Tuning a minibinder against a Glycomyces PH domain-containing protein

A methionine on a short helix marks this binding site, with three side chains of the starting binder gathered around it. Nearby lie strands studded with arginines. The target is a PH domain-containing protein from Glycomyces, and the binder is a helical miniprotein of 75 residues.

Target sequence: MNPLQRLMYGTARLPEGLRDSLRSEGIVLLAEALPGTVTFRRLKMPGQHASWKRTGIVATVALSAKRFVVYARRFKHIDVPVTEMNRYSVTAAERRPNQLAVTYDLGVTHPDWSGEVELRLRTDQAARITDLLRRYPQSHTP

Starting binder: MSANEKFKKLLEKLYEEVKKVDPKQAKLFKEFMKLSEKKYKDILEKNGVKSDKSLIKIAKIYVLDWLAYKDDVED

Backbone model:
């Protein structure tokens, strides 16, 4: 575990209930305490509007037999079935060596909010996550 | 030893550990240490930081600031 992961591990720890449910589904990949950033574009939510905002984060990425989960600071950024990523407007792919880019639309999970969220996470598993997710058939966007 | 001196030593420890695994990232970390010195000196004074636990908490915030800086510089 690198020094940043050791310092920041607790902030990205999956809640026990979420970890247990993922374990019962069959964990395919778990990448904990990944350092990176979250960028909000055209953000509109209660008490906050921003055309662009970026902050550092440490996040956990989990892939079970059923779903793809991205969790940070007591918030599930993403929790979608692996076959419904297109339907929920979720993308996840390596953008640079050892850097996973994950995007989603706030309006899909929070109808009263709007904005695009992009997480950029450092992991040597970025290519593997990309390859695994691309193997799942996707339902058509309605 | 002052809180600022303890914090600087903590950051130098982190720098050396990062340098062992990624010298390019360590260089960016060192540049950020120079740029952020006044900001964090002011934060430590304003918050009256005295305990090691409080220093660790501020170091976590510092790491998040560095991650944002690094992404901005590299992008």
């Amino acid at each position: 575990m690198n020094p940043l992961q050791r310092l920041m591990y607790g902030t990205a720890r999956l809640p026990e209930g979420l970890r247990d449910s993922l374990r019962s589904e069959g964990i395919v990949l778990l990448a904990e305490a990944l350092p990176g950033t979250v960028t909000f574009r055209r953000l509109k939510m209660p008490g906050q509007h921003a055309s662009w905002k970026r902050t550092g984060i440490v996040a956990t990425v989990a892939l079970s037999a059923k779903r793809f989960v991205v969790y940070a600071r007591r918030f599930k950024h993403i929790d979608v079935p692996v076959t419904e990523m297109n339907r929920y407007s979720v993308t996840a792919a390596e953008r640079r060596p050892n850097q996973l880019a994950v995007t989603y639309d706030l309006g899909v999970t929070h109808p009263d909010w709007s904005g695009e969220v992009e997480l950029r996470l450092r992991t040597d598993q970025a290519a593997r996550i990309t390859d695994l997710l691309r193997r799942y058939p996707q339902s058509h966007t309605p | 030893m002052s809180a600022n001196e303890k914090f600087k030593k903590l950051l130098e420890k982190l720098y050396e550990e990062v340098k062992k695994v990624d010298p390019k990232q360590a260089k960016l970390f060192k540049e950020f240490m120079k740029l952020s010195e006044k900001k964090y000196k002011d934060i430590l004074e304003k918050n009256g930081v005295k305990s090691d636990k409080s220093l660790i908490k501020i170091a976590k915030i510092y790491v998040l600031d560095w991650l944002a800086y690094k992404d901005d510089v590299e992008d």

Every structure and every effect on binding here is a computational prediction, not a measurement. Each mutant carries swaps in the binder and is compared with the incumbent, the best design so far.

1. L67Y+E74N changes a leucine resting on target P35 and a glutamate that pairs with target R122 and makes a backbone hydrogen bond to R96. Gain, loss or wash? A large predicted gain, and this mutant becomes the incumbent. Y67 stays on P35 and N74 keeps the backbone bond, but its salt bridge goes, as does one from binder D75 to target R96. The broad ring may cover the proline better, though the contacts alone don't explain the gain.

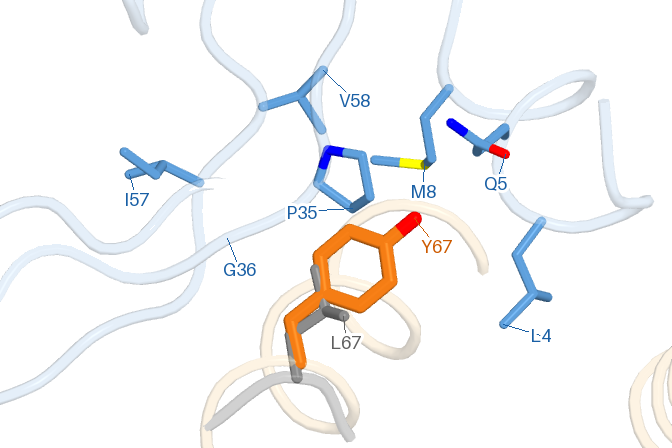
L67Y, with the old side chain gray, the new one orange, and target residues including M8, P35 and V58 blue. Throughout, dashed lines are the polar contacts of just the one model drawn; the text counts only contacts that most of the models share.

2. N74T+D75K alters the binder's tail, where N74 has its backbone bond to target R96 and D75 pairs with target R54, R95 and R120. Is the change favourable? No, it is predicted to be unfavourable. T74 hydrogen-bonds to target R122, while K75 gives up the salt bridges and sits near R54. Repulsion between positive charges is a likely cost.

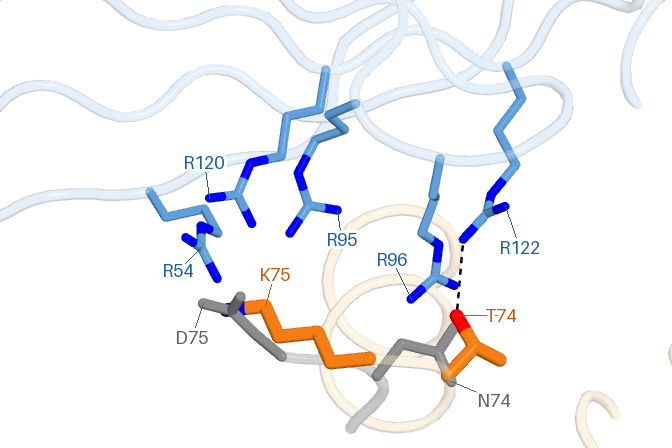
N74T+D75K among target R54, R95, R96, R120 and R122.

3. L64V+D75G replaces that same arginine-bound aspartate and a leucine nestled against target M8, G56 and I57. True or false: this mutant binds less tightly than the incumbent? True, far less tightly in the prediction. V64 reaches only G56, and G75 has no lasting partner. Lost packing and lost charge pairing probably both contribute.

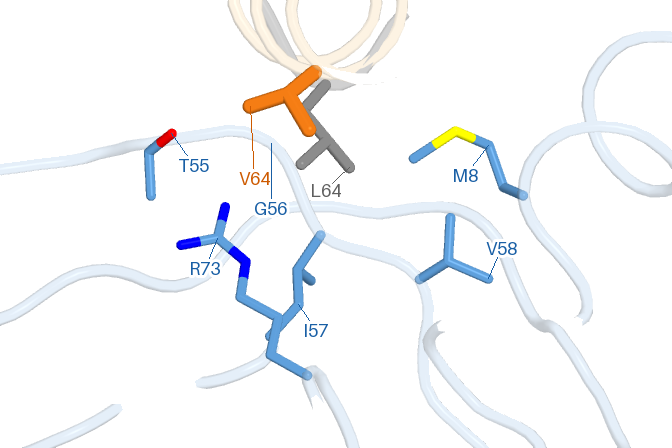
L64V beside target M8, G56 and I57.

4. K60E+L64E puts acids in place of the lysine lying on target L7 and M8 and the leucine on M8, G56 and I57. Which way, if any, does binding move? Sharply downward, as modelled. Both glutamates still touch M8, and they form salt bridges, E60 with target R74 and E64 with target R73. Those pairs seemingly cannot repay the cost of pulling charges out of water onto a greasy patch.

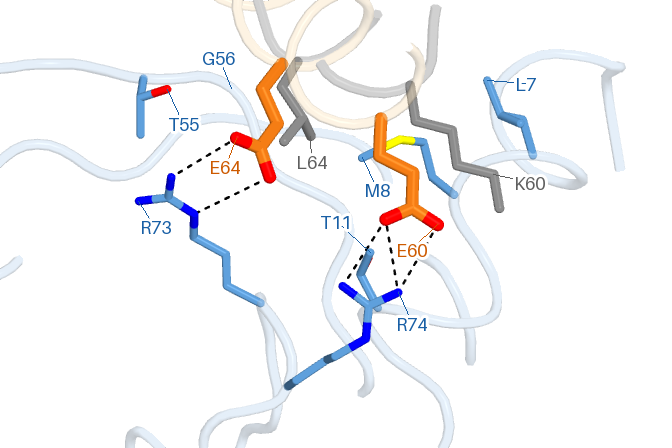
K60E+L64E with target L7, M8, G56, R73 and R74.

5. A68I+N74D enlarges an alanine touching target T55 and adds charge to the residue bonded to target R96. Does the binder lose grip? No, its predicted grip stays about the same, and the incumbent remains. I68 still touches T55 and D74 gains a salt bridge to target R122, but binder D75 loses its bridge to R54. These shifts may cancel.

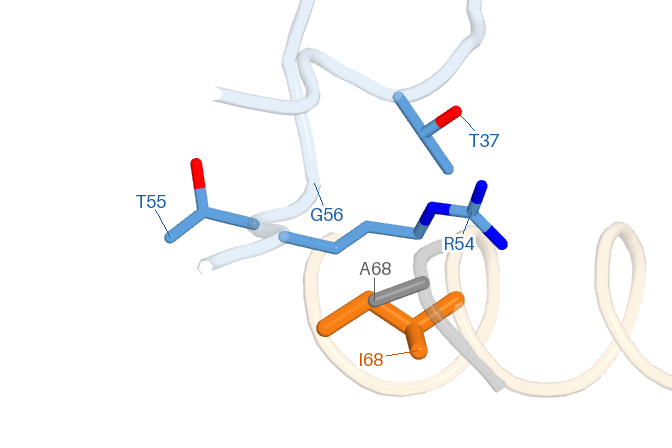
A68I near target T37, R54, T55 and G56.

6. I56L+A68M changes an isoleucine that grazes target L7, along with the alanine on target T55. Is that a gain, a loss or a wash? A computed loss. Both new side chains keep the old contacts. Binder D71 slips off target R54, yet the tail gains salt bridges, so the contacts offer no clear explanation.

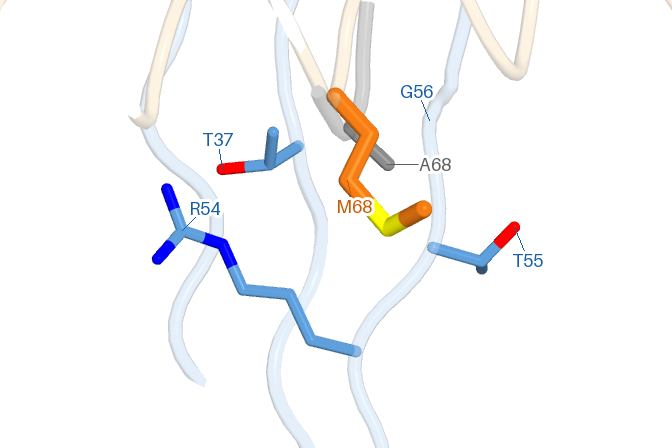
A68M near target T37, R54, T55 and G56.

7. K70M+N74E replaces a lysine with no steady partner and restores glutamate where asparagine bonds to target R96. Does this favour binding? Yes, the prediction is favourable, and the mutant takes over as incumbent. M70 lies against target R122, E74 pairs with R96 and R122, and binder D71 also bridges to R122. Removing a positive charge and adding a negative one plausibly suits these arginines, though neither swap is tested alone.

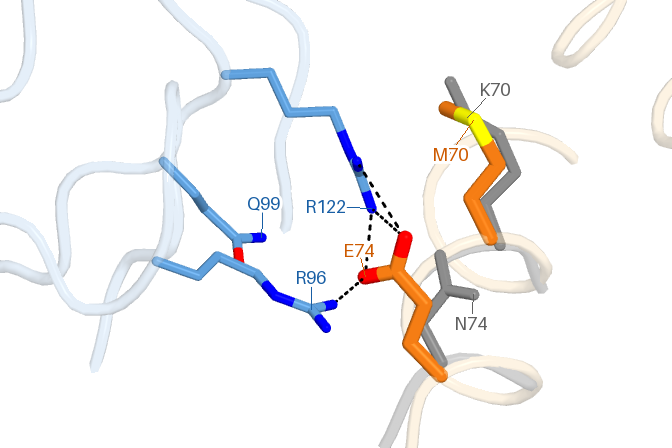
K70M+N74E facing target R96, Q99 and R122.

8. Y67R+D71E changes the tyrosine on target P35 and V58, and an aspartate that hydrogen-bonds to target T37 and Q99, touches R54 and pairs with R122. True or false: binding weakens? True, it is predicted to weaken. R67 keeps P35 and bonds to the backbone of target M8 but leaves V58, while E71 adds bridges to target R95 and R120. A charged chain is probably a poor substitute for a ring on this nonpolar spot.

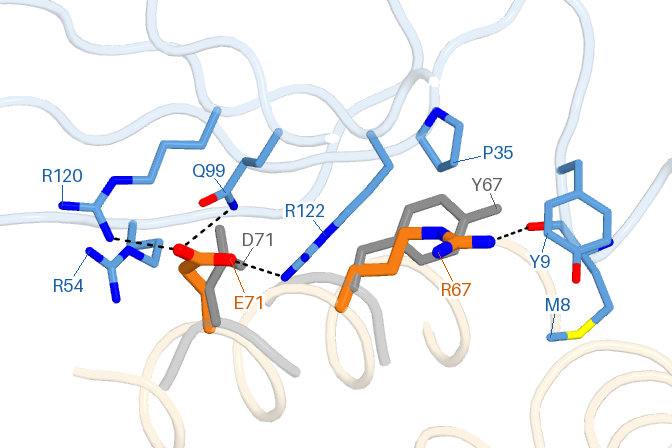
Y67R+D71E with target M8, P35, R54, Q99, R120 and R122.

9. D71E+D75E lengthens two acids, the first engaged with target T37, R54, Q99 and R122, the second with R54 and R120. In what direction does binding go? Neither; the computed result stays about level, and the incumbent holds. E71 reaches more arginines but drops its hydrogen bond to T37, and E75 keeps the old partners. Charge appears to matter more than length here.

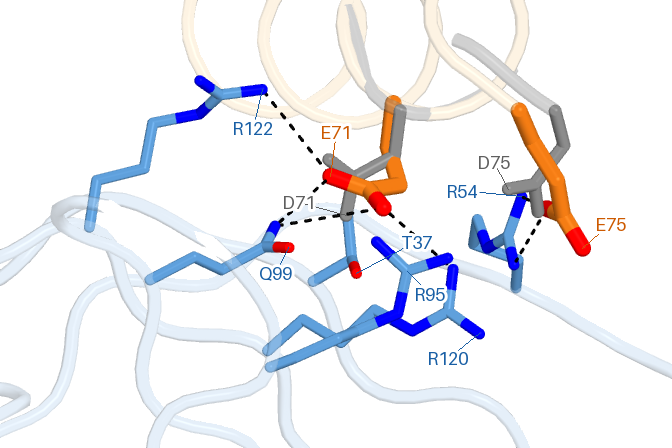
D71E+D75E among target T37, R54, R95, R120 and R122.

10. L14V+K60I shortens a leucine on target L4 and replaces the lysine lying across target L7 and M8. Would the grip loosen? No, it is expected to stay much the same, so neither swap is kept. V14 only brushes L4, whereas I60 covers L4, L7 and M8. Packing gained on the binder's third helix may offset packing lost on its first.

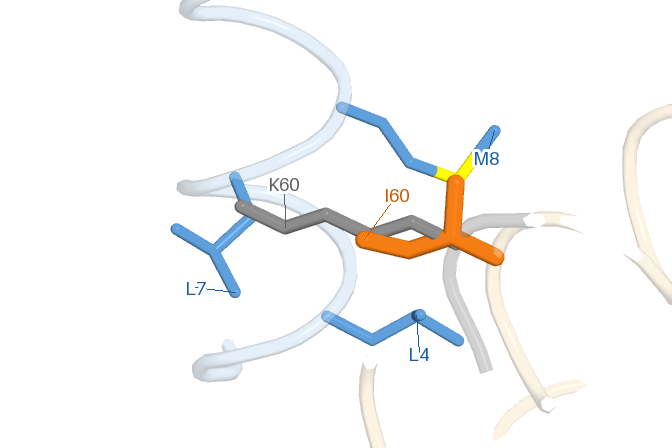
K60I against target L4, L7 and M8.

11. V63I+Y67T enlarges a valine touching target L4 and M8 and shrinks the tyrosine on target P35 and V58. A quick check: gain, loss or wash? A large predicted loss. I63 keeps the valine's partners, but T67 leaves both P35 and V58 and hydrogen-bonds to the backbone of target G36. The missing ring is the likelier cause, although binder V18 and F29 also lose touch with L4.

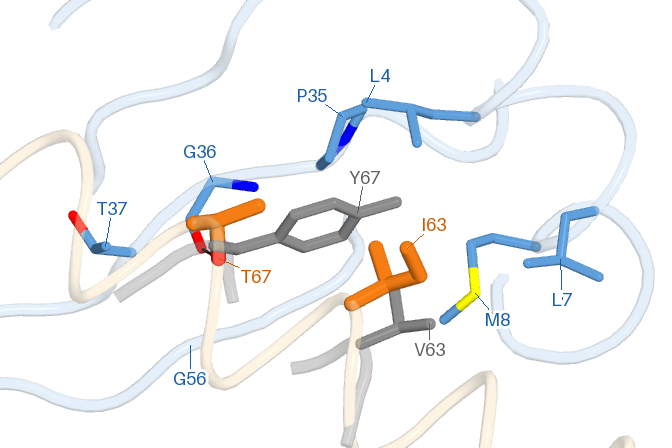
V63I+Y67T with target L4, M8, P35 and G36.

12. Y67W+D72E puts a bigger ring where tyrosine meets target P35 and V58, and extends the aspartate paired with target R54. Would you call it favourable? The prediction says no, unfavourable. W67 spreads onto target L4, M8 and I57 as well, while E72 loses the salt bridge and merely skims target W52 and R54. Binder L14, V18 and F29 all come off L4, so either a bulky ring or the broken pair could be responsible.

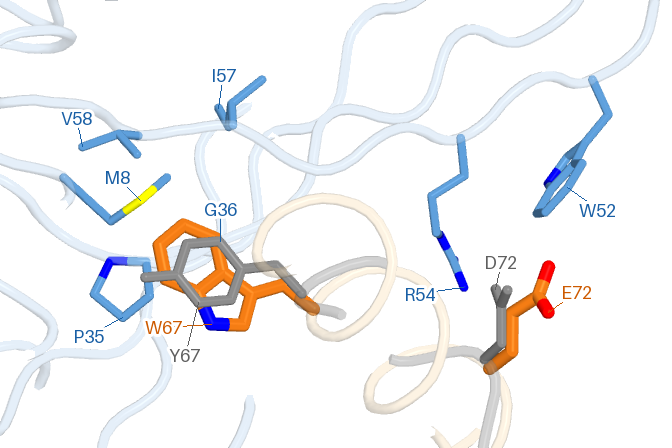
Y67W+D72E with target M8, P35, W52, R54 and V58.

13. Y67F+D72E removes the hydroxyl from the ring on target P35 and V58, and again lengthens the partner of target R54. True or false: this one holds less tightly? True, according to the prediction. F67 keeps the ring's contacts and adds target L4, but E72 finds no stable partner, and binder D71 and D75 also lose R54. That casts suspicion on D72E, without ruling out a role for the hydroxyl.

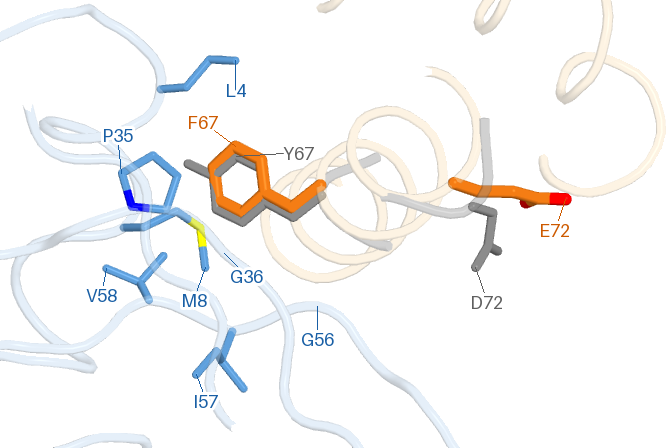
Y67F+D72E, shown with target L4, M8, P35 and V58.

14. V63F+D71Q replaces the valine on target L4 and M8 and neutralises the aspartate that meets target T37, R54, Q99 and R122. Where does binding head? Downward, in the model. F63 trades M8 for target P3 and L7, and binder L14, V18 and F29 lose L4. Q71 still bonds to Q99 but lacks the salt bridge and the hydrogen bond to T37. Crowding and lost charge are both plausible causes.

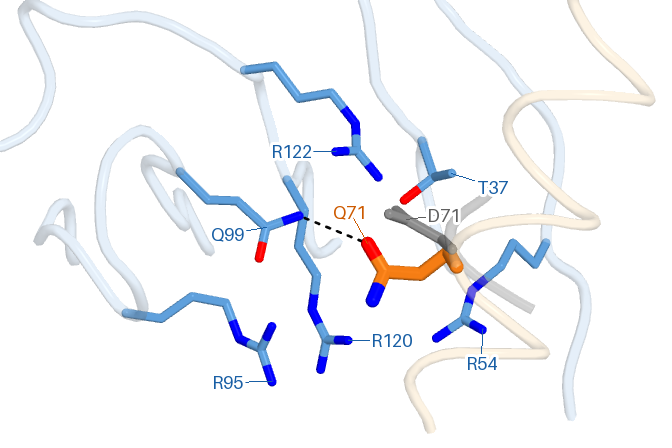
D71Q among target T37, R54, Q99 and R122.

15. V18L+W66F enlarges a valine touching target P3 and L4 and trims a tryptophan that also touches L4. Does the grip slip? No, it is predicted to tighten, making this the new incumbent. L18 extends to target N2 while F66 stays on L4. Binder V21 now touches N2 too, and binder Q25 hydrogen-bonds to it. Together the swaps seem to fit the binder more closely around the start of the target's helix.

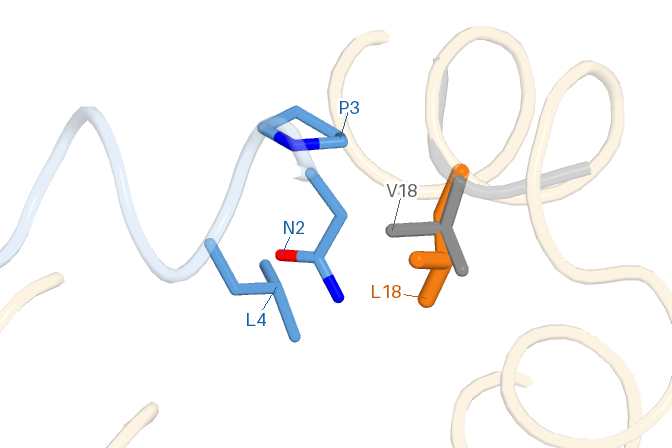
V18L beside target N2, P3 and L4.

16. L14R+D72F puts a charge in place of the leucine on target L4, and a ring in place of the aspartate paired with target R54. Gain, loss or wash this time? A modelled loss. R14 bonds to the backbone of target P3 but sits near the positive R6, and F72 makes no lasting contact. Each swap appears to abandon chemistry that matches its surroundings.

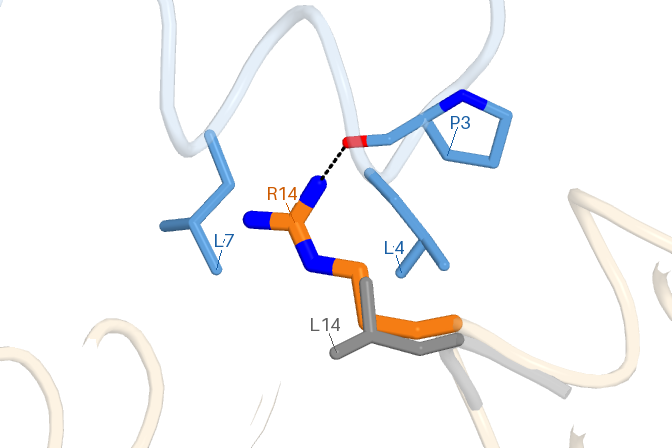
L14R beside target P3, L4 and L7.

17. I56K+M70E adds charges at an isoleucine just within reach of target L7 and at the methionine on target R122. Is this a helpful change? It is computed to be about neutral, and the incumbent stays. K56 settles on L7 and E70 forms a salt bridge with R122, while binder L18 and V21 lose target N2. The new pair may be worth little more than the methionine's packing.

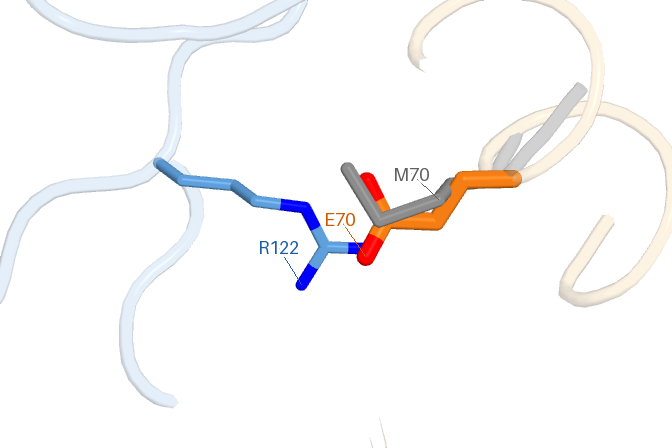
M70E next to target R122.

18. L35E+Y67L changes a binder leucine with no regular target contact and returns the tyrosine on target P35 and V58 to leucine. True or false: the mutant binds more weakly? True, as predicted. E35 still has no partner, and L67 touches P35 without reaching V58. This suggests that the tyrosine's reach matters, although an indirect effect of L35E remains possible.

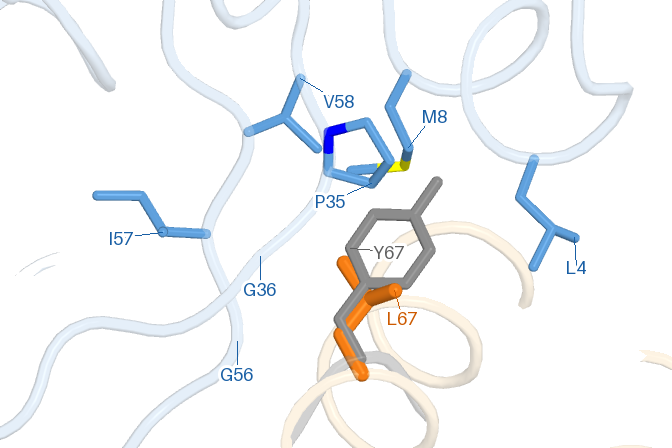
Y67L with target L4, M8, P35 and V58.

19. Q25E+D71E changes the glutamine bonded to target N2 and the aspartate engaged with target T37, R54, Q99 and R122. Does binding move up, down or not at all? Predicted binding stays roughly put, and the incumbent is kept. E25 preserves the bond to N2. E71 adds bridges to target R95, R96 and R120 but gives up the hydrogen bond to T37, apparently an even trade.

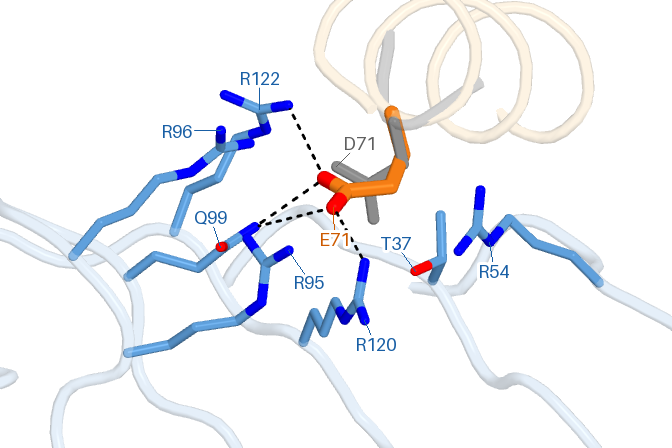
D71E among target T37, R54, R95, R96, Q99, R120 and R122.

The best design overall is mutant 15, which is predicted to bind far better than the start. It carries V18L+W66F+L67Y+K70M, with position 74 back at its original glutamate.

Final binder: MSANEKFKKLLEKLYEELKKVDPKQAKLFKEFMKLSEKKYKDILEKNGVKSDKSLIKIAKIYVLDFYAYMDDVED

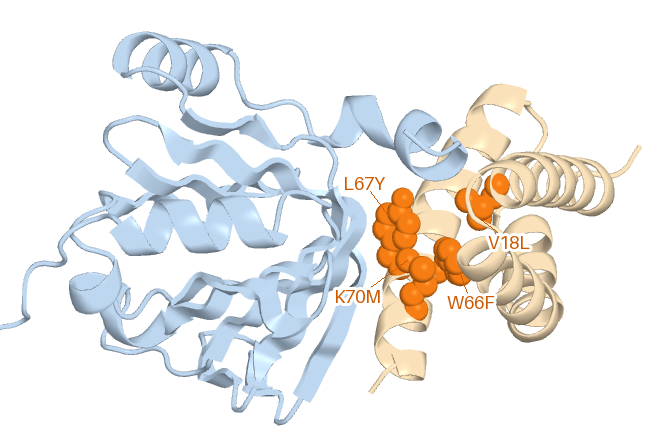
The whole final complex, with the target pale blue, the binder pale orange and side chains that differ from the start as orange spheres.

The predictions favour a binder that is nonpolar against the target's first helix and the neighbouring strands. Binder V63 and L64 cover target M8, while binder L14, L18, F29 and F66 surround target L4, and a hydrogen-bonding side chain at 25 meets target N2. Tyrosine is the preferred residue at 67, spanning target P35 and V58. Every mutant that replaces it fares worse, though the two with other rings also carry D72E.

Facing the target's arginines, the predictions favour an acidic tail at binder positions 71, 72, 74 and 75. Either acid serves at 71 and 75, aspartate looks preferable at 72, and methionine or glutamate fits at 70. Once these acids are in place, extra salt bridges bring no clear predicted benefit.

The changes to avoid in the binder are a smaller or charged residue at 64, a bulky ring at 63, a positive charge at 14 or 75, and loss of the acid at 71 or 72. Because the swaps all come in pairs, these preferences are inferences, firmest where several mutants agree.